The target, protein TusC from Gammaproteobacteria: MDVNMKRLAFVFIQPPHTTSAGREGLDALLAASAYSKDIQVFFLGDGVLQLMPDQKPNEILCHNYVVTFAVMSIYDIIDVYMCLESLDERGLNNFQNWIVKVNLVSAEQIRKNIEQCDIVLTF

The starting antibody Fv: VH: EVQLVQSGAEVKKPGSSVKVSCKASGYTFTKYDIHWVRQAPGQGLEWIGYIVPRNGDTKYAQKFQGRVTLTSDKSTSTAYMELSSLRSEDTAVYYCARTAGPRADFPVWGQGTTVTVSS VL: DIQMTQSPSSLSASVGDRVTITCRASEHVYRALSWYQQKPGKVPKLLIYNANDLEEGVPSRFSGSGSGTDFTLTISSLQPEDVATYYCQHYYSDPLTFGQGTRLEIK

The two are predicted to dock like this:
């Protein structure tokens, strides 16, 4: 009785202006969602900035993946978590205008949960 | 559709043990932790502890350490709480509740199991 | 352990009133705070998470605010079906703790 679905963690630590990491991570996440329904997405460090609305769309047309993160809900990727301490360090404790629904959790809770994941991919 | 269904009411004598079951349905049992919370008559909610069904890890509130054992059975999607050395102050409704994930609040609750401890 | 203290312990209000219930944490919990409604004879129901985000299906007259140690649940226009005991709960760290509850009655 070991029919366990593999749990995948996608961890974003790079800011949105680092063009390849966020896009590569989103592409991998969407591809993985076709094969696993036990996916959790974590935003830590500068990664918490990935879910902010685009502030300069004309200057980053080649990097419009911030809009594409919004498609996570269409792919039923709803286990989306933001690190409370990372938000606090960046003065974002009260920010609420994220492009998707997020769950606010402590760094300790994120570490505990990542330790239970079968595969962890960091971007 | 997501449900936690608990075993029926129990009447116990002081010094005995009780084992309450919580059967999960409508979701993948190993994706979320199961917590146990009790409520004495006319009182508030008191956290007992949790089990991680995926690997069996447990954590107990200090008050219950040594008297409570949480287990689960992946094959039946059922969590269990066993409380030993029962006293009259253990009379309460015992709930199982499922977390939202790493966010450890409780969007899903069982219907509760009344445990009455009387001499 | 982080202790959660609610105020008031009980209150009565009229239909249509604005109702405010407060919750104070003994230590900083950021926005890791939820509110529950427990109607008489029923199980607790999650209303609010992240201190101010409404759970699916919860009427918009409910709102939450606060961060850190001080939190507020507000019912903008009290309805008869809102008779319940309300609990706050932090989920910042183990052990999880609930406030002692606030009993809300009509009249």
């Amino acid at each position: 009785m070991d029919v366990n679905m593999k749990r995948l963690a996608f961890v974003f630590i790079q800011p949105p202006h680092t063009t390849s990491a966020g896009r590569e991570g989103l592409d991998a996440l969407l591809a993985a969602s076709a094969y696993s329904k036990d996916i959790q997405v974590f935003f830590l460090g500068d990664g918490v900035l990935q879910l902010m609305p685009d502030q300069k769309p004309n200057e980053i047309l080649c990097h419009n993946y911030v809009v594409t993160f919004a498609v996570m809900s269409i792919y039923d990727i709803i286990d989306v978590y933001m690190c409370l301490e990372s938000l606090d360090e960046r003065g974002l404790n009260n920010f609420q205008n994220w492009i998707v629904k997020v769950n606010l959790v402590s760094a300790e809770q994120i570490r505990k949960n990542i330790e239970q994941c079968d595969i962890v991919l960091t971007f | 559709e997501v449900q936690l269904v608990q075993s029926g009411a129990e009447v116990k004598k002081p010094g005995s043990s009780v084992k309450v079951s919580c059967k999960a349905s409508g979701y993948t049992f190993t994706k979320y932790d199961i917590h146990w919370v009790r409520q004495a008559p006319g009182q508030g909610l008191e956290w007992i502890g949790y089990i991680v069904p995926r690997n069996g890890d447990t954590k107990y509130a200090q008050k219950f350490q040594g008297r409570v054992t949480l287990t689960s059975d992946k094959s039946t999607s059922t969590a269990y709480m066993e409380l030993s050395s029962l006293r009259s102050e253990d009379t309460a409704v015992y709930y199982c509740a499922r977390t939202a994930g790493p966010r450890a609040d409780f969007p899903v609750w069982g219907q509760g199991t009344t445990v009455t401890v009387s001499s | 352990d982080i202790q959660m203290t609610q105020s008031p312990s009980s209150l009565s209000a009229s239909v249509g009133d604005r109702v405010t219930i407060t919750c104070r944490a003994s230590e900083h919990v950021y926005r890791a705070l939820s509110w529950y409604q427990q109607k008489p004879g029923k199980v607790p129901k999650l209303l609010i998470y992240n201190a101010n985000d409404l759970e699916e299906g919860v009427p918009s007259r409910f709102s939450g605010s606060g961060s850190g140690t001080d939190f507020t649940l507000t019912i903008s226009s009290l309805q008869p079906e809102d008779v319940a005991t309300y609990y706050c709960q932090h989920y910042y760290s183990d052990p999880l703790t609930f406030g002692q509850g606030t009993r809300l009655e009509i009249k």

The site spanned strands, helices and loops of TusC. The antibody's CDR-H3 lay against target F42, Y81 and V105, the other heavy-chain loops reached R7 and K112, and the light chain covered L84, L104 and S106. All structures and binding effects described here were computed, not measured. Numbering is sequential along each chain, and residues without a heavy-chain or light-chain label belong to the target. Each variant was compared with its parent, the best design up to that point.

The first variant was light-chain A32H/N50L/Y91L. The asparagine had hydrogen-bonded to the backbone of target V102 and L104, while the alanine grazed L84 and the tyrosine L104 and Q109. Grafting these substitutions onto the parent loosened its predicted grip. The histidine settled against L84, V105 and S106, but leucine could not replace the asparagine's hydrogen bonds, a plausible cost.

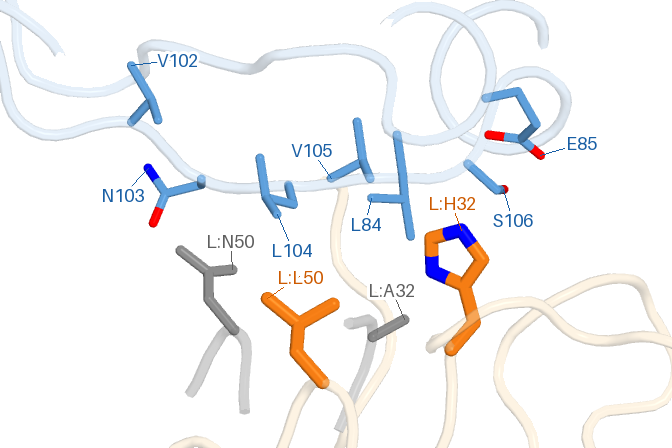
Light-chain N50L/A32H near target L84, V102 and L104, with old side chains gray, new ones orange and target residues blue. Only one of the repeated predictions is pictured each time, with dashes for its possible hydrogen bonds; some don't hold up in repeat predictions, and the text doesn't count them.

Heavy-chain P102A replaced a proline resting on target F42, Y81 and N113. With it, binding was predicted to strengthen, and this variant became the parent. Alanine gave up F42 but gained a backbone hydrogen bond to Y81. Removing proline's ring frees the backbone amide and relaxes the loop, which may have allowed that bond.

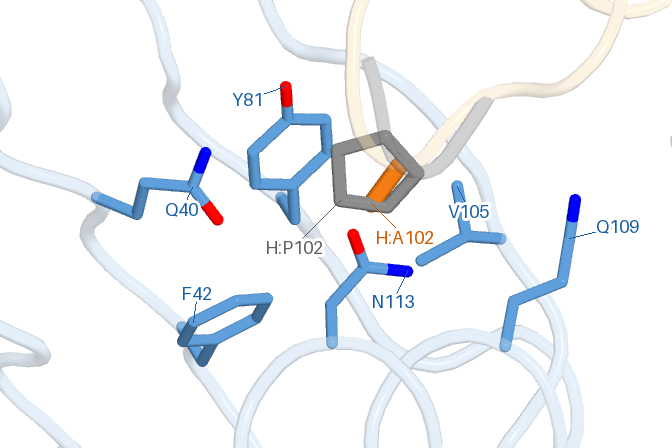
Heavy-chain P102A beside target F42, Y81 and N113.

Heavy-chain N55S changed an asparagine that only brushed target Q116. Afterward, the computed affinity was about the same, and the parent stayed. Serine hydrogen-bonded to Q116, perhaps gaining little over bonding to water.

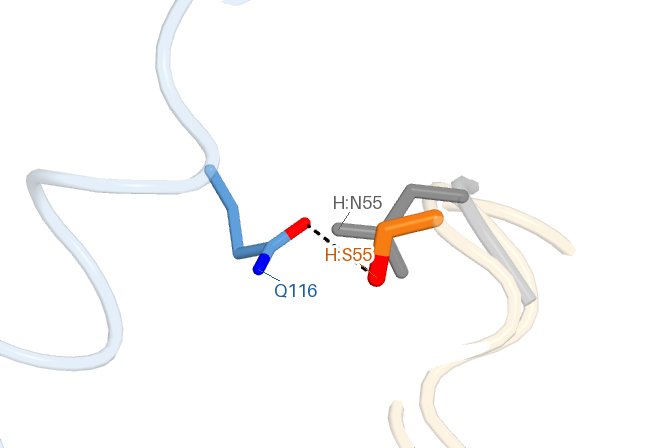
Heavy-chain N55S beside target Q116.

Heavy-chain Y50W/R103W came with light-chain Y92M. The old side chains had hydrogen-bonded to target K112, N103 and E85, respectively. Here the substitutions sharply lowered predicted binding. The replacements still lay against the target but lacked those bonds, suggesting that bulk could not stand in for polar pairing.

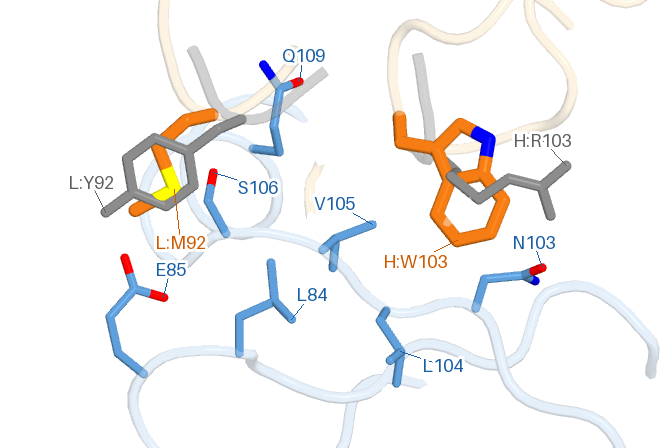
Light-chain Y92M and heavy-chain R103W near target E85, N103, V105 and S106.

Heavy-chain K31R/A102P was combined with light-chain R31Y. The lysine had contacted target R7, D38 and D79, the alanine Y81 and N113, and the arginine L104 and the N93 backbone. The prediction was a much worse binder. Although the new arginine added a salt bridge to D38 and the tyrosine bonded to N94, the backbone hydrogen bonds involving Y81 and N93 disappeared, possibly outweighing those gains.

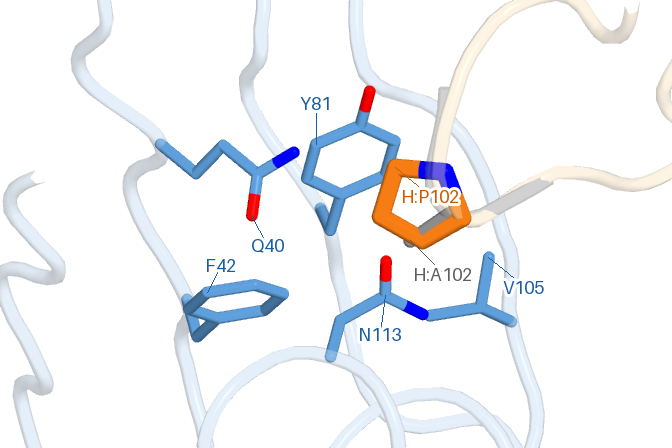
Heavy-chain A102P among target Q40, F42, Y81 and N113.

Next came heavy-chain T30G/A102I with light-chain Y49T. The threonine's backbone had bonded to target R7 and the alanine's to Y81, while the framework tyrosine skimmed K101 through N103. Adding these to the parent weakened its modelled hold. Isoleucine kept the Y81 bond and reached F42, V105, Q109 and I110, but the other positions lost their bond or contact. Either those losses or crowding by isoleucine could have been responsible.

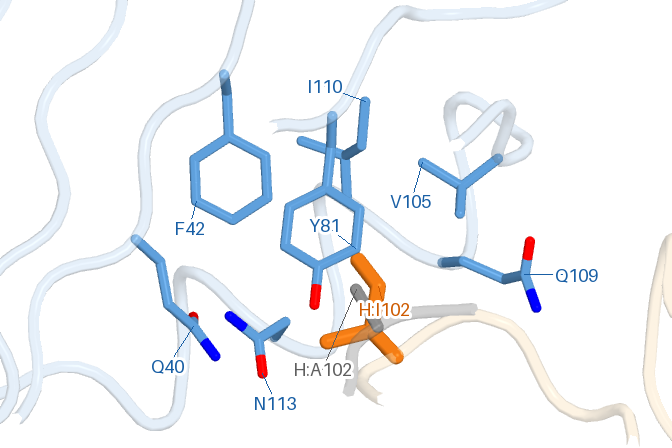
Heavy-chain A102I among target F42, Y81, V105 and I110.

Heavy-chain T28A/Y32G accompanied light-chain R31Q. The heavy-chain pair had made little or no target contact, whereas the arginine engaged L104 and the N93 backbone. Binding was expected to persist roughly unchanged, and the parent was kept. Glutamine preserved both of the arginine's interactions, so a positive charge seemed dispensable there.

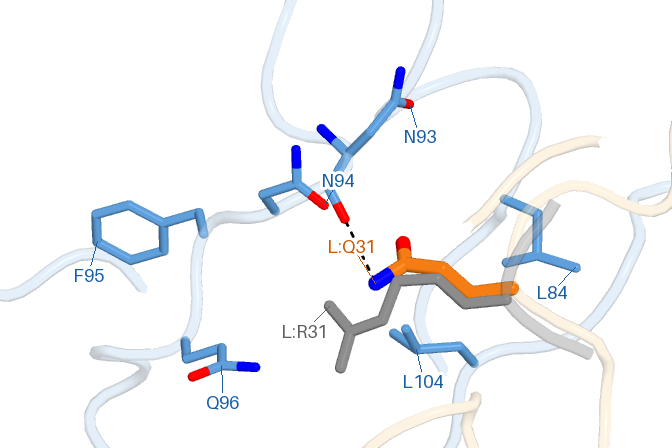
Light-chain R31Q near target N93 and L104.

Light-chain Y92N removed a tyrosine that lay against target E85 and S106 and hydrogen-bonded to E85. After this lone substitution, predicted affinity was lower. Only the position's backbone bond to S106 survived, probably because asparagine was too short to reach E85 and lacked the ring's broad surface.

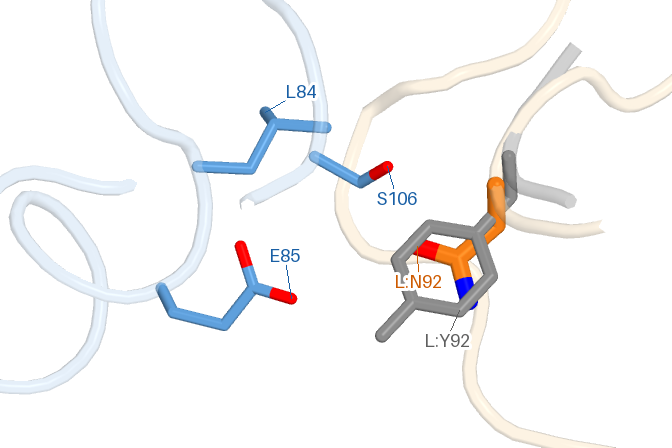
Light-chain Y92N beside target L84, E85 and S106.

Heavy-chain A102V/R103I was joined by light-chain Y49H. The alanine had touched target Y81 and N113, the arginine N103 and V105, and the tyrosine, faintly, K101 through N103. Together the substitutions reduced computed binding. Valine widened its contacts to F42 and V105, but isoleucine could not hydrogen-bond to N103, and light-chain N50 lost its bond to V102. The added nonpolar contact apparently did not repay these losses.

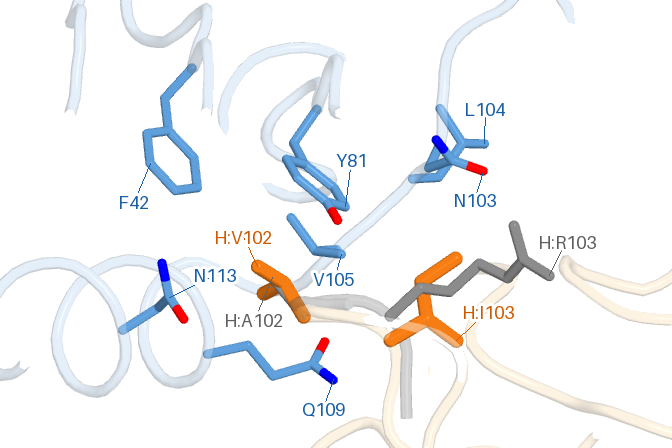
Heavy-chain A102V/R103I near target F42, Y81, N103 and V105.

Heavy-chain V52Q was paired with light-chain A32T/Y92H. The valine had leaned on target Q116, the alanine had grazed L84, and the tyrosine had held E85 and S106. This was predicted to be a far poorer binder. Threonine met L84 more fully, but glutamine and histidine scarcely reached the target. Losing the tyrosine, already costly alone, likely contributed.

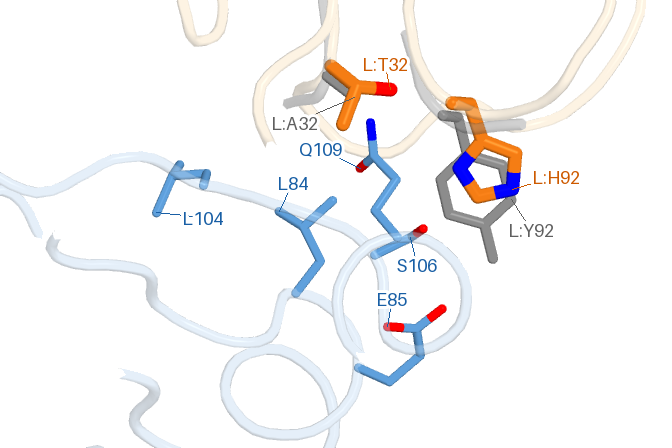
Light-chain Y92H/A32T near target L84, E85 and S106.

Heavy-chain D33E/V52I came with light-chain D94E. The heavy-chain aspartate had formed a salt bridge with target K112, the valine had touched Q116, and the light-chain aspartate had sat near the like-charged E108. Grafting these onto the parent improved its predicted grip, and all were carried forward. Those relationships persisted, while light-chain E94 now also paired with K112. Glutamate's extra reach may have helped, although no substitution was tested alone.

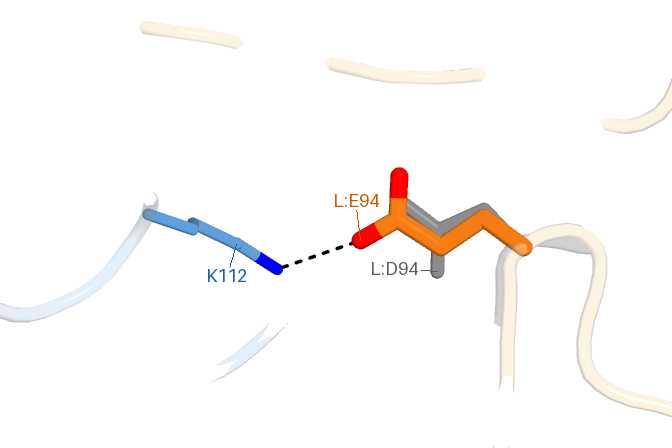
Light-chain D94E beside target K112.

Heavy-chain I52T/G101H was combined with light-chain N52G. The isoleucine had rested on target Q116, the glycine had brushed Y81, and the asparagine had hydrogen-bonded to Q96. With these applied, binding was expected to weaken. Histidine found Q40 and D79, but the Q116 contact faded, the Q96 bond vanished, and light-chain E56 lost a salt bridge to K101. These scattered losses probably added up.

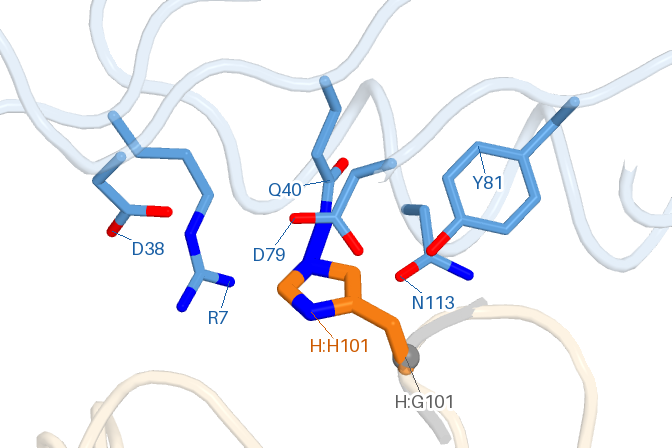
Heavy-chain G101H near target Q40, D79 and Y81.

Heavy-chain A102P, now alone, replaced an alanine whose backbone bonded to target Y81 and Q109. After the reversal, modelled affinity was lower. Proline regained F42 but made neither bond, supporting the idea that backbone bonding mattered more here than the extra contact.

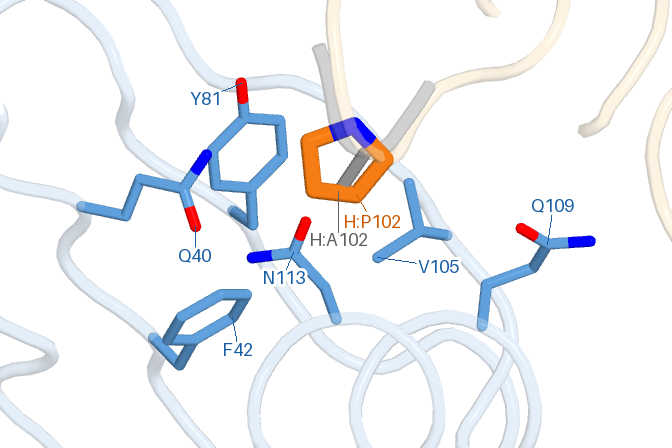
Heavy-chain A102P beside target F42, Y81 and Q109.

Heavy-chain Y50Q accompanied light-chain R31E/Y92N. In that order, the old side chains had bonded to target K112, the backbone of N93 and F95, and E85. Here predicted binding fell. Glutamine only grazed K112, glutamate bonded to N93 without keeping the backbone bonds, and asparagine again missed E85. That last substitution had been harmful alone, so the others' share remained unclear.

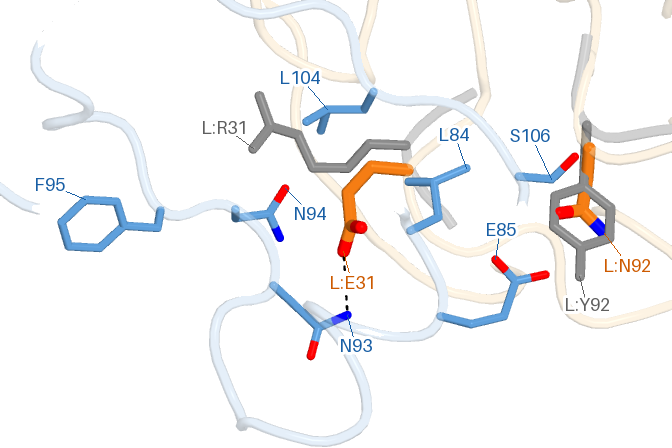
Light-chain R31E/Y92N near target E85, N93, F95 and S106.

Heavy-chain K31R/E33D was joined by light-chain Y91R. The lysine had paired with target D79 and the glutamate with K112, while the tyrosine skimmed L104 and Q109. The prediction was a roughly neutral change, so the parent stayed. The heavy-chain arginine added a salt bridge to D38 and the light-chain arginine bonded to the L104 backbone, but the shorter aspartate lost K112. Gains and losses may have cancelled.

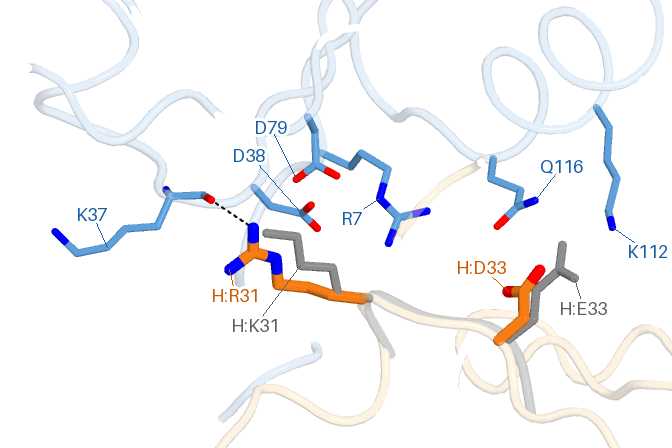
Heavy-chain K31R/E33D near target K37, D38, D79 and K112.

Heavy-chain R54F/G101S/A102K replaced an arginine bridging target D38 and D118, a glycine grazing Y81, and the alanine against Y81 and N113. These substitutions greatly loosened the parent's computed grip. Serine bonded to D79 and Y81, but phenylalanine forfeited the salt bridges, and lysine brought a positive charge close to R7. Poorer charge matching was a likely cause.

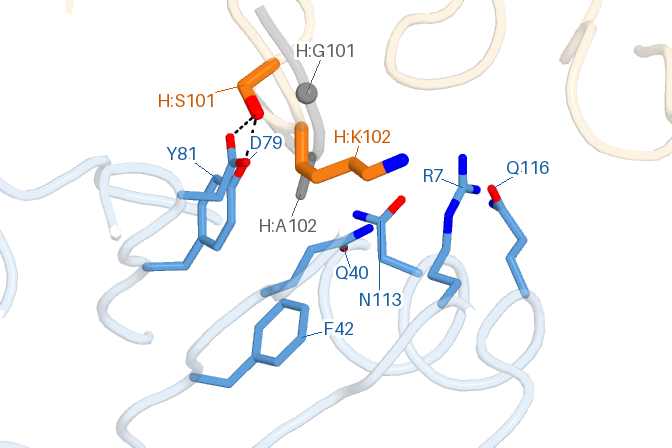
Heavy-chain A102K/G101S near target R7, D79 and Y81.

Heavy-chain Y50F removed the hydroxyl from a tyrosine that lay against target K112 and hydrogen-bonded to it. Binding was predicted to hold about steady, and the parent was retained. Phenylalanine kept the contact without the bond, suggesting that the hydroxyl added little.

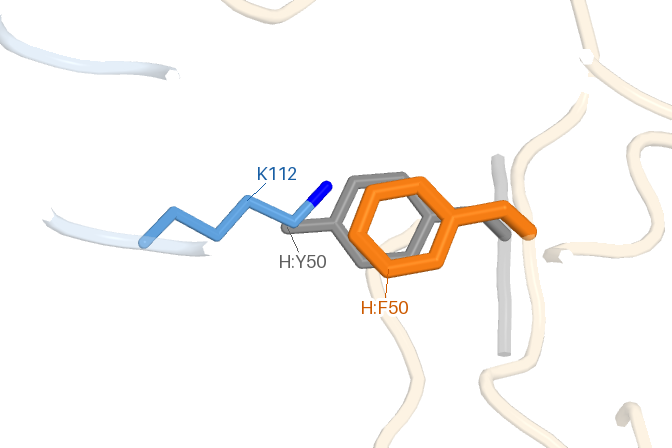
Heavy-chain Y50F beside target K112.

The best design overall carried heavy-chain D33E/V52I/P102A and light-chain D94E. It was predicted to bind far better than the start, and its interface was modelled with confidence.

Its sequence: VH: EVQLVQSGAEVKKPGSSVKVSCKASGYTFTKYEIHWVRQAPGQGLEWIGYIIPRNGDTKYAQKFQGRVTLTSDKSTSTAYMELSSLRSEDTAVYYCARTAGARADFPVWGQGTTVTVSS VL: DIQMTQSPSSLSASVGDRVTITCRASEHVYRALSWYQQKPGKVPKLLIYNANDLEEGVPSRFSGSGSGTDFTLTISSLQPEDVATYYCQHYYSEPLTFGQGTRLEIK

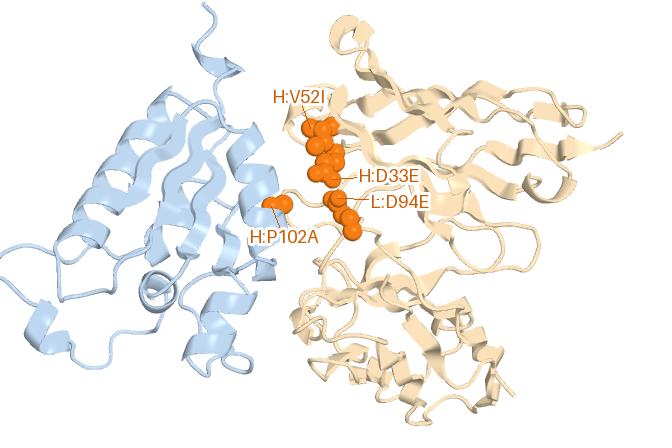
The final complex, with the target pale blue, the antibody pale orange and side chains that differ from the start as orange spheres.

At the heart of the site, the predictions favored alanine at heavy-chain 102, with its backbone bonded to target Y81 and Q109. Proline was worse there. Valine, isoleucine and lysine appeared only in losing variants, though always alongside other substitutions. The other clear preference was tyrosine at light-chain 92, with its ring against L84, E85 and S106 and its hydroxyl available to E85.

Around target K112, the predictions favored glutamates at heavy-chain 33 and light-chain 94, and accepted either tyrosine or phenylalanine at heavy-chain 50. Less directly, the combined variants supported a branched nonpolar residue at heavy-chain 52 against Q116, arginine at heavy-chain 54 for D38 and D118, and hydrogen-bonding side chains at heavy-chain 103 for N103 and at light-chain 31 and 50 for the target's backbone. The main thing to avoid was trading these polar partnerships for bulk, since a side chain that touched more of TusC did not reliably improve predicted binding.